Designing a minibinder against a methyltransferase from Ostreibacterium oceani

The target is methylated-DNA--protein-cysteine methyltransferase from Ostreibacterium oceani.

Target sequence: MQQSQQQSQANNAIVLKYINTPLGKMIAGATDDGLACLLFTDVAKLNAVLKRIGQHTGTTPLSQPLSQSTSTHHPIIERTEQQLDEYFAGKRTAFDIPLAALGTDFQQASWQYLQSIPYGHTSTYQAQANALNRCKAVRAVANANAKNPIGIIVPCHRVIGSNGKLTGYAGGLDRKAALLELESANQ

Starting binder sequence: MSEVSEEEIERLKRRLEKVNRERGSPVAKLFIKKLEELKKNPEDRRNRDRMLRYYSQILRRLERR

The two are predicted to dock like this:
């Protein structure tokens, strides 16, 4: 049964916070349902992802400069910051954070597959397509991975081409290559 | 930026350049770029020191390989 609640204004639907990482500045976005985004701040899809979250939650993303949200507390964002610190320190190989990524059923299935790829290992777009019972849908899987709103934690960087080429990554191929080396170096 | 921080950045860059020359490290290439950005547009001191700790810790892992 859906609630007909009055939409809360400002800061009640999604909390946004910058997180500085060794690979660049990211923005984390969380609702009461979970982490909805974790993106490098220089990616072209940032505003589109934030708009989609606002439309789904019935709220508007914050209009304040994002640096001002560093004083806003959210338990899921704090948990994300702590686990990212541990990941980059080489002390964490799997994340334990509630996720609330928005997407179509196909996107959700594609992203669920990503979470099955172990730290320090890779899979291919073809293997992902096969696992989804869509063996001819390699381009569609690659497109779904490109729209992954939760970088690192939903590990689309671990999927590469069958020929070993990295192909694409929303955060840039230099970051994809770096994430793969970082995980390999810690095995 | 303090003189200590700038010297630490240059030391890290030289070690990263060595790792990259020896085996073509994507992490080393990216960190060199990030260290140049840190020199040109310094973050606040606390964040800068935290990032330098990460770069140093990760570099030590790369050097052991």

All the structures here, and the effects of every sequence change, are computed predictions rather than measurements.

When Lys34Pro and Leu62Phe are introduced into the starting binder, predicted binding is greatly weakened. Lys34, in the binder's second helix, sits near the like charge of target Arg175, and Leu62, in the third, rests against target Glu181. The candidate cannot be placed reliably on the target, so there are no new contacts to read. Proline lacks the backbone NH that a helix needs and is a plausible culprit, though the bulkier Phe62 may contribute.

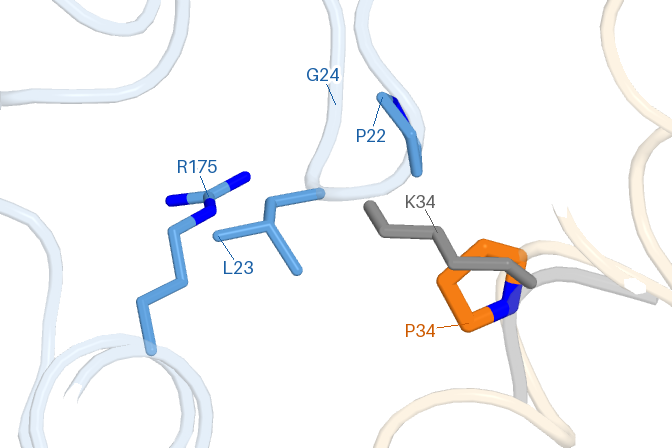
Lys34Pro, laid onto the earlier pose near target Pro22, Leu23 and Arg175, with the old side chain gray, the new one orange and the target blue. Here and below, any dashes link polar atoms that lie close in one sampled model; the text follows the consensus of the predictions, so the two can differ.

In silico, the affinity of the candidate with Val27Arg, Asn47Tyr and Arg61Leu declines sharply relative to the starting design. In the second helix, Arg27 keeps valine's contacts with target Ala178, Glu181 and Leu182 and even adds a salt bridge to Glu181. The losses are in the third helix. Tyr47 still touches target Asn20 but gives up the hydrogen bond to it, and Leu61 only grazes target Ala89, where arginine bonded to the backbone of Phe88 and Ala89. The new ion pair apparently cannot make up for what is lost.

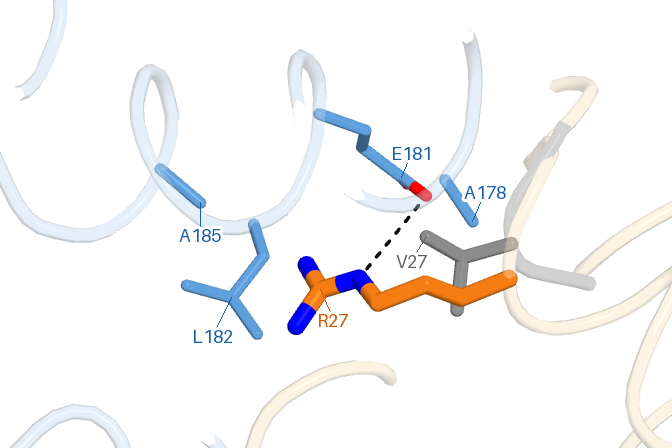
Val27Arg beside target Ala178, Glu181 and Leu182.

If you make Pro26Ile and Tyr54Phe in the starting binder, predicted binding goes up. The binder shifts on the target. Residue 26, early in the second helix, moves from target Ala177 and Glu181 to Leu173, Asp174 and Ala177. Residue 54, in the third helix, loses its hydrogen bond to target Asp85, keeps Pro22 and Phe88, and gains Leu23 and Leu182, so the ring now has thoroughly nonpolar surroundings. The binder's Ser25 and Val27 give up their hydrogen bonds to target Glu181. Better hydrophobic packing seems to outweigh the lost polar contacts, although I cannot divide the gain between the two replacements. Both are carried forward.

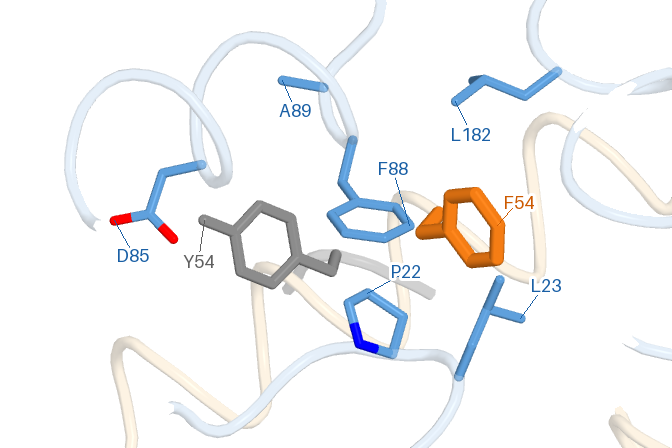
Tyr54Phe with target Pro22, Leu23, Asp85, Phe88 and Leu182.

Taken on its own, the pair Phe31Ile and Gln57Ser appears to be binding-neutral in the prediction, compared with the new best design so far. Phe31, in the second helix, touches target Ala178, and Gln57, in the third, hydrogen-bonds to target Asn186. Neither smaller side chain keeps a steady hold on the target, which suggests that these two contacts contribute little. The candidate is not kept.

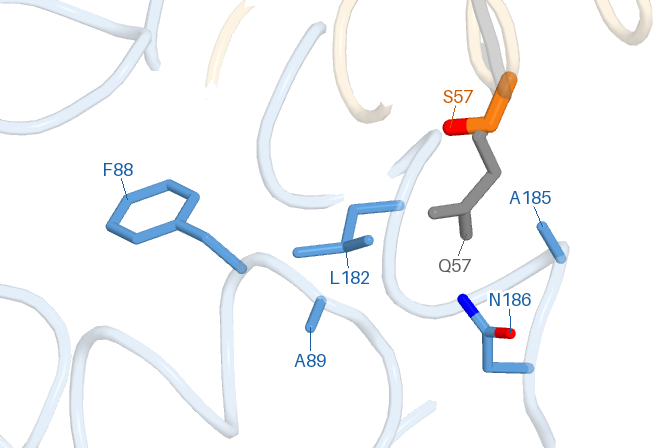
Gln57Ser near target Leu182, Ala185 and Asn186.

When Lys34Ala, Phe54Leu and Leu62Met are introduced into the best design so far, modelled binding is much weakened. Ala34 loses lysine's contact with target Leu23 and just brushes Pro22, while Met62 lets go of target Glu181. Leu54 reaches target Pro22 and Asp85, but no longer Leu23, Phe88 or Leu182, and the whole binder shifts. Leucine is hydrophobic too, but it probably lacks the breadth to span this patch as a flat ring does. With three replacements at once, that remains an inference.

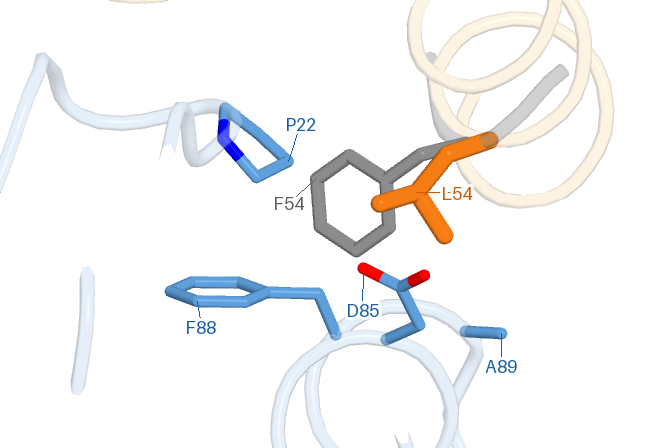
Phe54Leu, with the old binder laid onto the new pose, near target Pro22, Asp85 and Phe88.

In silico, the candidate with Val27Ile, Glu43Val and Gln57Met improves in affinity over the best design so far. Ile27 keeps target Ala177 and Ala178 and, being one carbon larger, also reaches Glu181. Met57 trades the hydrogen bond to target Asn186 for contact with Leu182, a natural partner for a flexible, nonpolar side chain. Val43, in the loop between the second and third helices, loses glutamate's hydrogen bond to target Asn20 and hardly meets it, while the binder's Met51 picks up target Thr21. Again, polar contacts give way to packing, with no single replacement isolated as the cause. All three are carried forward into the new best design so far.

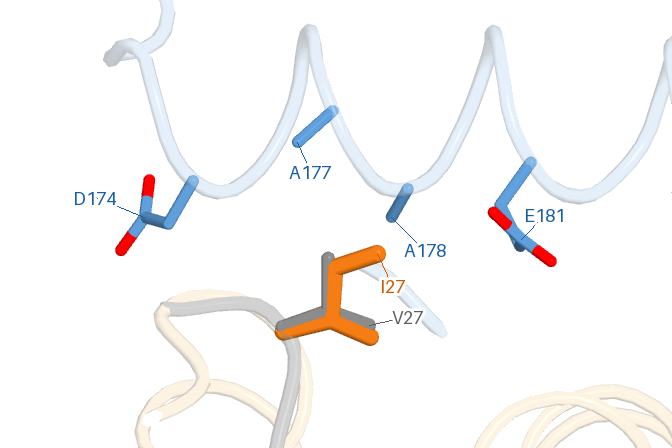
Val27Ile against target Ala177, Ala178 and Glu181.

If you make Ile27Val, Leu30Val and Val43Phe in this binder, predicted binding drops steeply. Val27 no longer reaches target Glu181. Leu30, one turn along the helix, lies across target Asp174 and Arg175, and valine retains only Asp174. Phe43 does settle against target Asn20, but the binder's Met51 loses Thr21. Valine at 27 served in earlier designs, so I suspect the trouble lies in shortening two neighbors together, or in the new ring in the loop.

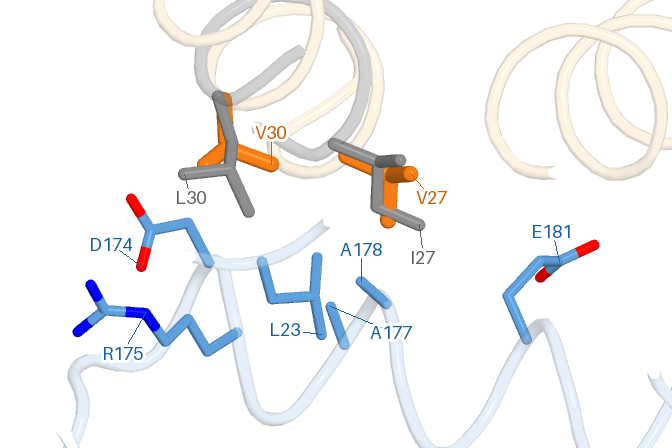
Ile27Val and Leu30Val facing target Asp174, Arg175, Ala177, Ala178 and Glu181.

Taken as a pair, Lys34Ile and Arg61Tyr appear to disfavor binding in the model. Ile34 preserves the contact with target Leu23 and removes the like charge near Arg175, which looks harmless. In the current pose, however, Arg61 forms a salt bridge with target Glu181, hydrogen-bonds to Ser184 and lies along Ser184 and Ala185. Tyrosine keeps only Ala185, and the binder's Met51 also slips off target Asn20 and Thr21. Losing arginine's polar network is the likelier explanation.

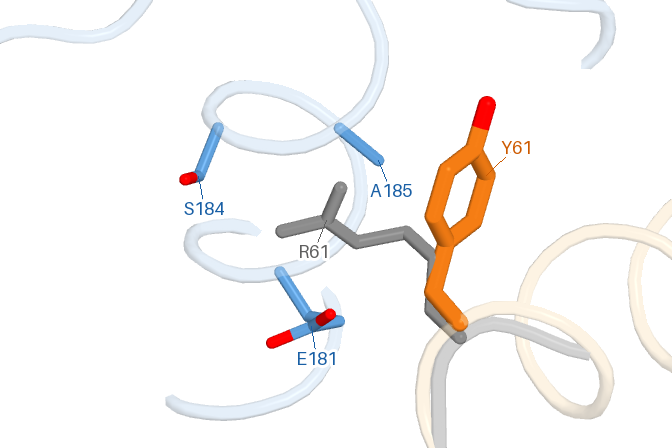
Arg61Tyr beside target Glu181, Ser184 and Ala185.

When Ile27Trp and Met57Tyr are introduced into the best design so far, predicted binding is severely weakened. No dependable bound arrangement emerges. Ile27 had been sitting against target Ala177, Ala178 and Glu181, and Met57 against Leu182. Small alanines let a partner helix approach closely, so an indole at 27 may simply not fit, and a rigid tyrosine may also suit 57 less well than methionine.

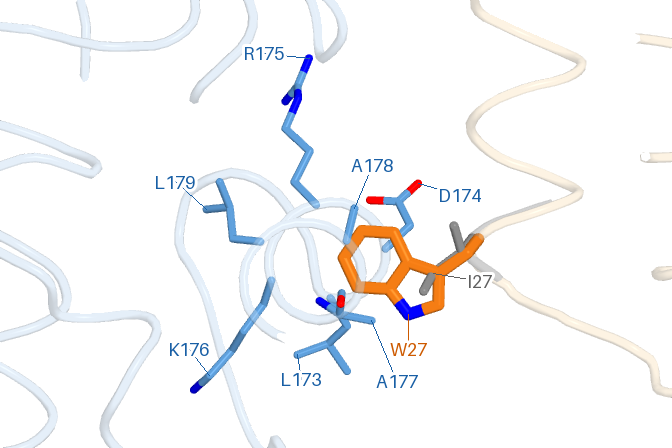
Ile27Trp, laid onto the earlier pose, near target Asp174, Ala177 and Ala178.

In silico, the affinity of the candidate with Ile27Arg, Phe54Met and Arg61Leu falls far below that of the best design so far. Its position on the target is also uncertain, so I can only reason from the old contacts. It puts a charge against the target's Ala177 and Ala178, takes the ring away from the patch around Pro22 and Phe88, and removes the side chain that pairs with Glu181 and Ser184. Any of these could be costly.

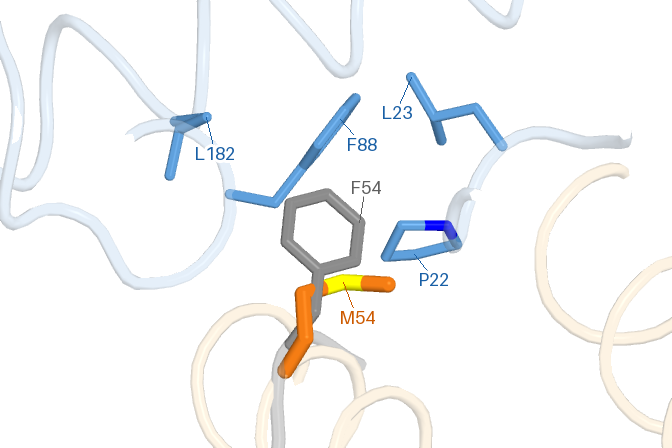
Phe54Met, laid onto the earlier pose, among target Pro22, Leu23, Phe88 and Leu182.

If you make Ile26Leu and Phe54Tyr in the best design so far, predicted binding stays put. Leu26 holds target Leu173 and Asp174 but misses Ala177. Tyr54 touches the same residues as phenylalanine, target Pro22, Leu23, Phe88 and Leu182, without regaining its original hydrogen bond to Asp85. The site therefore seems to care about the ring and to tolerate the hydroxyl, which cautions against crediting the earlier gain to Tyr54Phe alone. Ile26 and Phe54 stay.

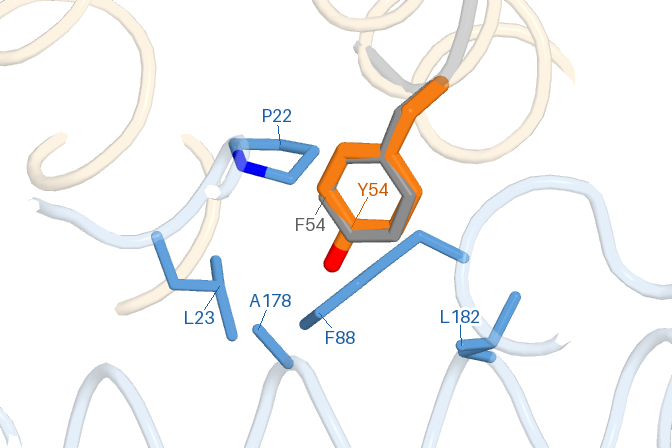
Phe54Tyr among target Pro22, Leu23, Phe88 and Leu182.

Taken together, Lys34Glu and Asn47Thr appear to be binding-neutral by computation. One might expect the charge reversal to help beside target Arg175, but Glu34 forms no salt bridge and simply lies against Leu23, as lysine does. Meanwhile the binder's Lys33 brings its own positive charge close to Arg175, and Phe31 loses target Ala178. Residue 47 only skims target Asn20 in either form. The sign of the charge at 34 seems to matter little, and neither replacement is kept.

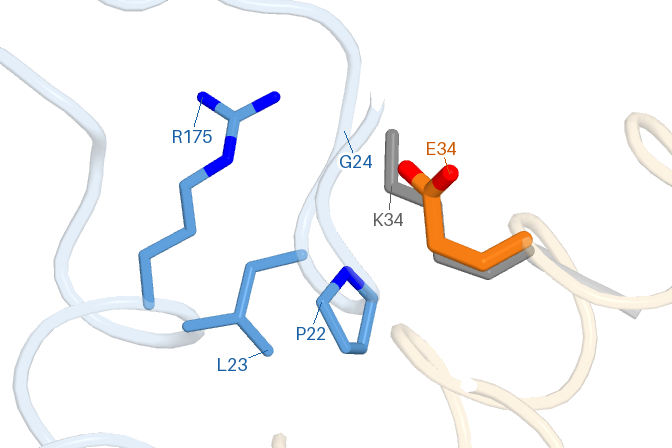
Lys34Glu near target Leu23 and Arg175.

When Ile26Val, Leu30Gln and Phe54Leu are introduced into the best design so far, binding is predicted to be far weaker. The model finds no convincing placement. Valine offers less surface to target Leu173, Asp174 and Ala177, glutamine puts a polar amide where leucine covered target Asp174 and Arg175, and residue 54 again loses its ring. Thinning the nonpolar face of both helices at once is probably more than the interface can bear.

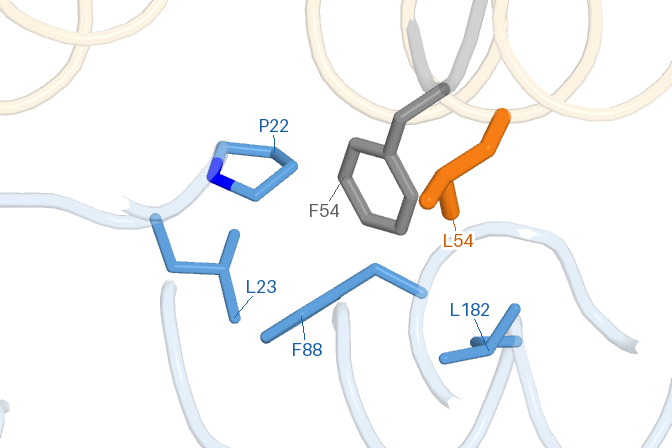
Phe54Leu with target Pro22, Leu23, Phe88 and Leu182.

In silico, the candidate with Ile27Arg and Arg61Lys declines steeply in affinity relative to the best design so far. Arg27 forms a salt bridge with target Glu181 and keeps Ala177, but loses Ala178. Lys61, although still positive, touches only target Ala185, with no bond to Glu181 or Ser184. The binder shifts, pulling Ile26 off target Asp174 and Ala177, and Leu30 off Arg175. Pairing with Glu181 from position 27 apparently comes at the expense of packing, and lysine may lack the reach and hydrogen-bonding range of arginine at 61.

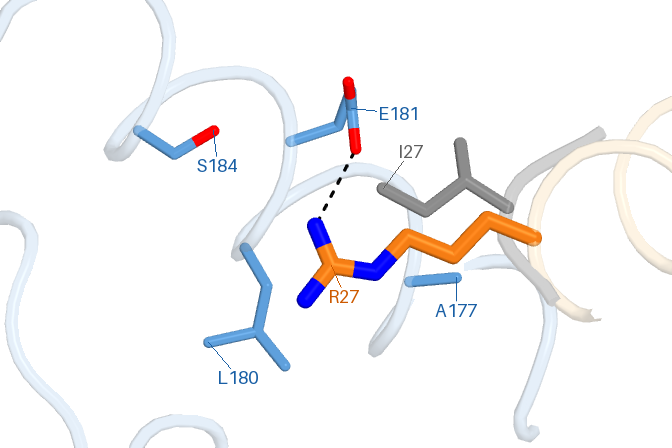
Ile27Arg, with the old binder laid onto the new pose, near target Ala177 and Glu181.

If you make Ile27Val and Phe31Trp in the best design so far, modelled binding goes down a long way. Val27 holds only target Ala177, and Trp31, for all its size, merely grazes target Leu23 and Ala178. Along the same helix, Ile26 loses target Ala177, Leu30 loses Arg175 and Lys34 loses Leu23. Since a smaller residue at 31 was tolerated earlier, the indole may be propping the helix away from the target, though the shorter residue at 27 could share the blame.

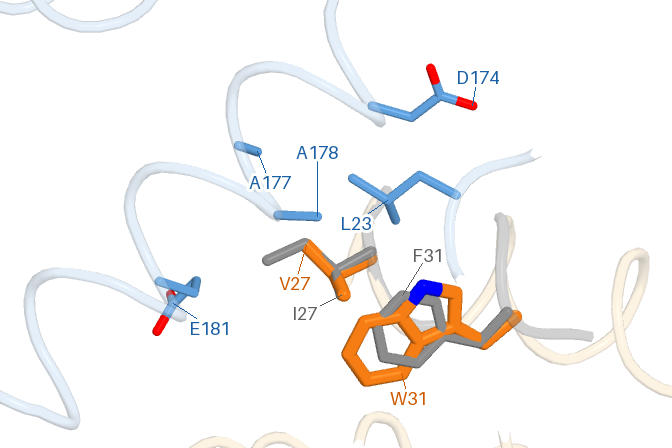
Ile27Val and Phe31Trp near target Leu23, Ala177, Ala178 and Glu181.

Taken as a set, Leu30His, Phe54Leu and Arg61Gln appear to strongly disfavor binding in the prediction. The candidate has no trustworthy position on the target, so new contacts cannot explain the result. Histidine is more polar than the leucine that lay on target Asp174 and Arg175, leucine at 54 is smaller than the ring, and neutral glutamine cannot form a salt bridge with target Glu181. Earlier losses involved each of these positions, but their shares cannot be separated.

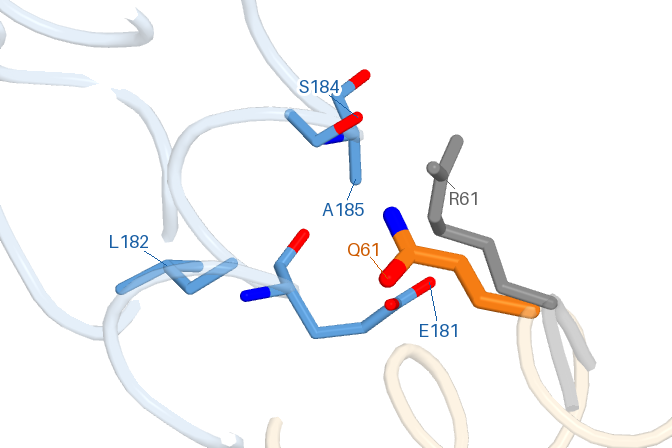
Arg61Gln, laid onto the earlier pose, beside target Glu181, Ser184 and Ala185.

The best design overall carries Pro26Ile, Val27Ile, Glu43Val, Tyr54Phe and Gln57Met. It is predicted to bind far better than the starting design, and its interface is modelled with confidence.

Final binder sequence: MSEVSEEEIERLKRRLEKVNRERGSIIAKLFIKKLEELKKNPVDRRNRDRMLRFYSMILRRLERR

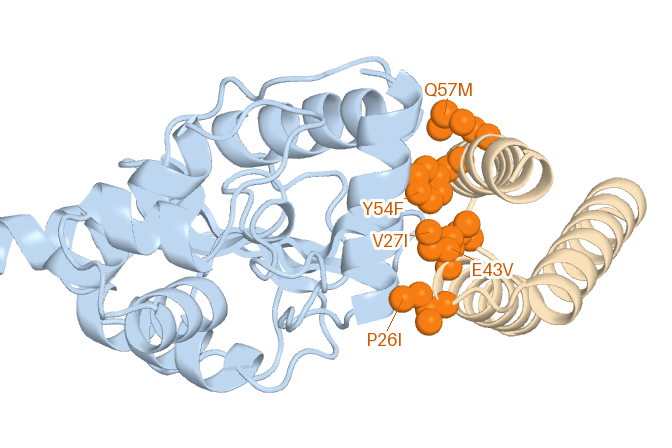
The whole final complex, with the target pale blue, the binder pale orange and the side chains that differ from the start as orange spheres.

What the predictions favor against this target is a close-fitting nonpolar face on two helices, with charged residues at its edge. Since the replacements always came in groups, these preferences are inferred from patterns. On the binder's second helix, they favor isoleucine or leucine at 26, isoleucine at 27 and leucine at 30, laid along the target helix from Leu173 to Glu181. On the third, they favor an aromatic ring at 54, phenylalanine or tyrosine, against target Pro22, Leu23, Phe88 and Leu182, with methionine at 57 beside Leu182. They also favor arginine at 61, which bonds to target Glu181 and Ser184. The binder's Met51 and Tyr55 around target Pro22, and its salt bridges from Arg50 to target Asp85 and from Arg65 to Glu181, complete the interface but were never varied.

There is some latitude at 31, 34 and 47, where isoleucine, glutamate and threonine, respectively, appear tolerated. The predictions argue against arginine at 27, tryptophan at 27 or 31, smaller or polar residues at 30, proline within the helix at 34, and giving up either the ring at 54 or the arginine at 61. They do not favor gaining a salt bridge at the cost of packing.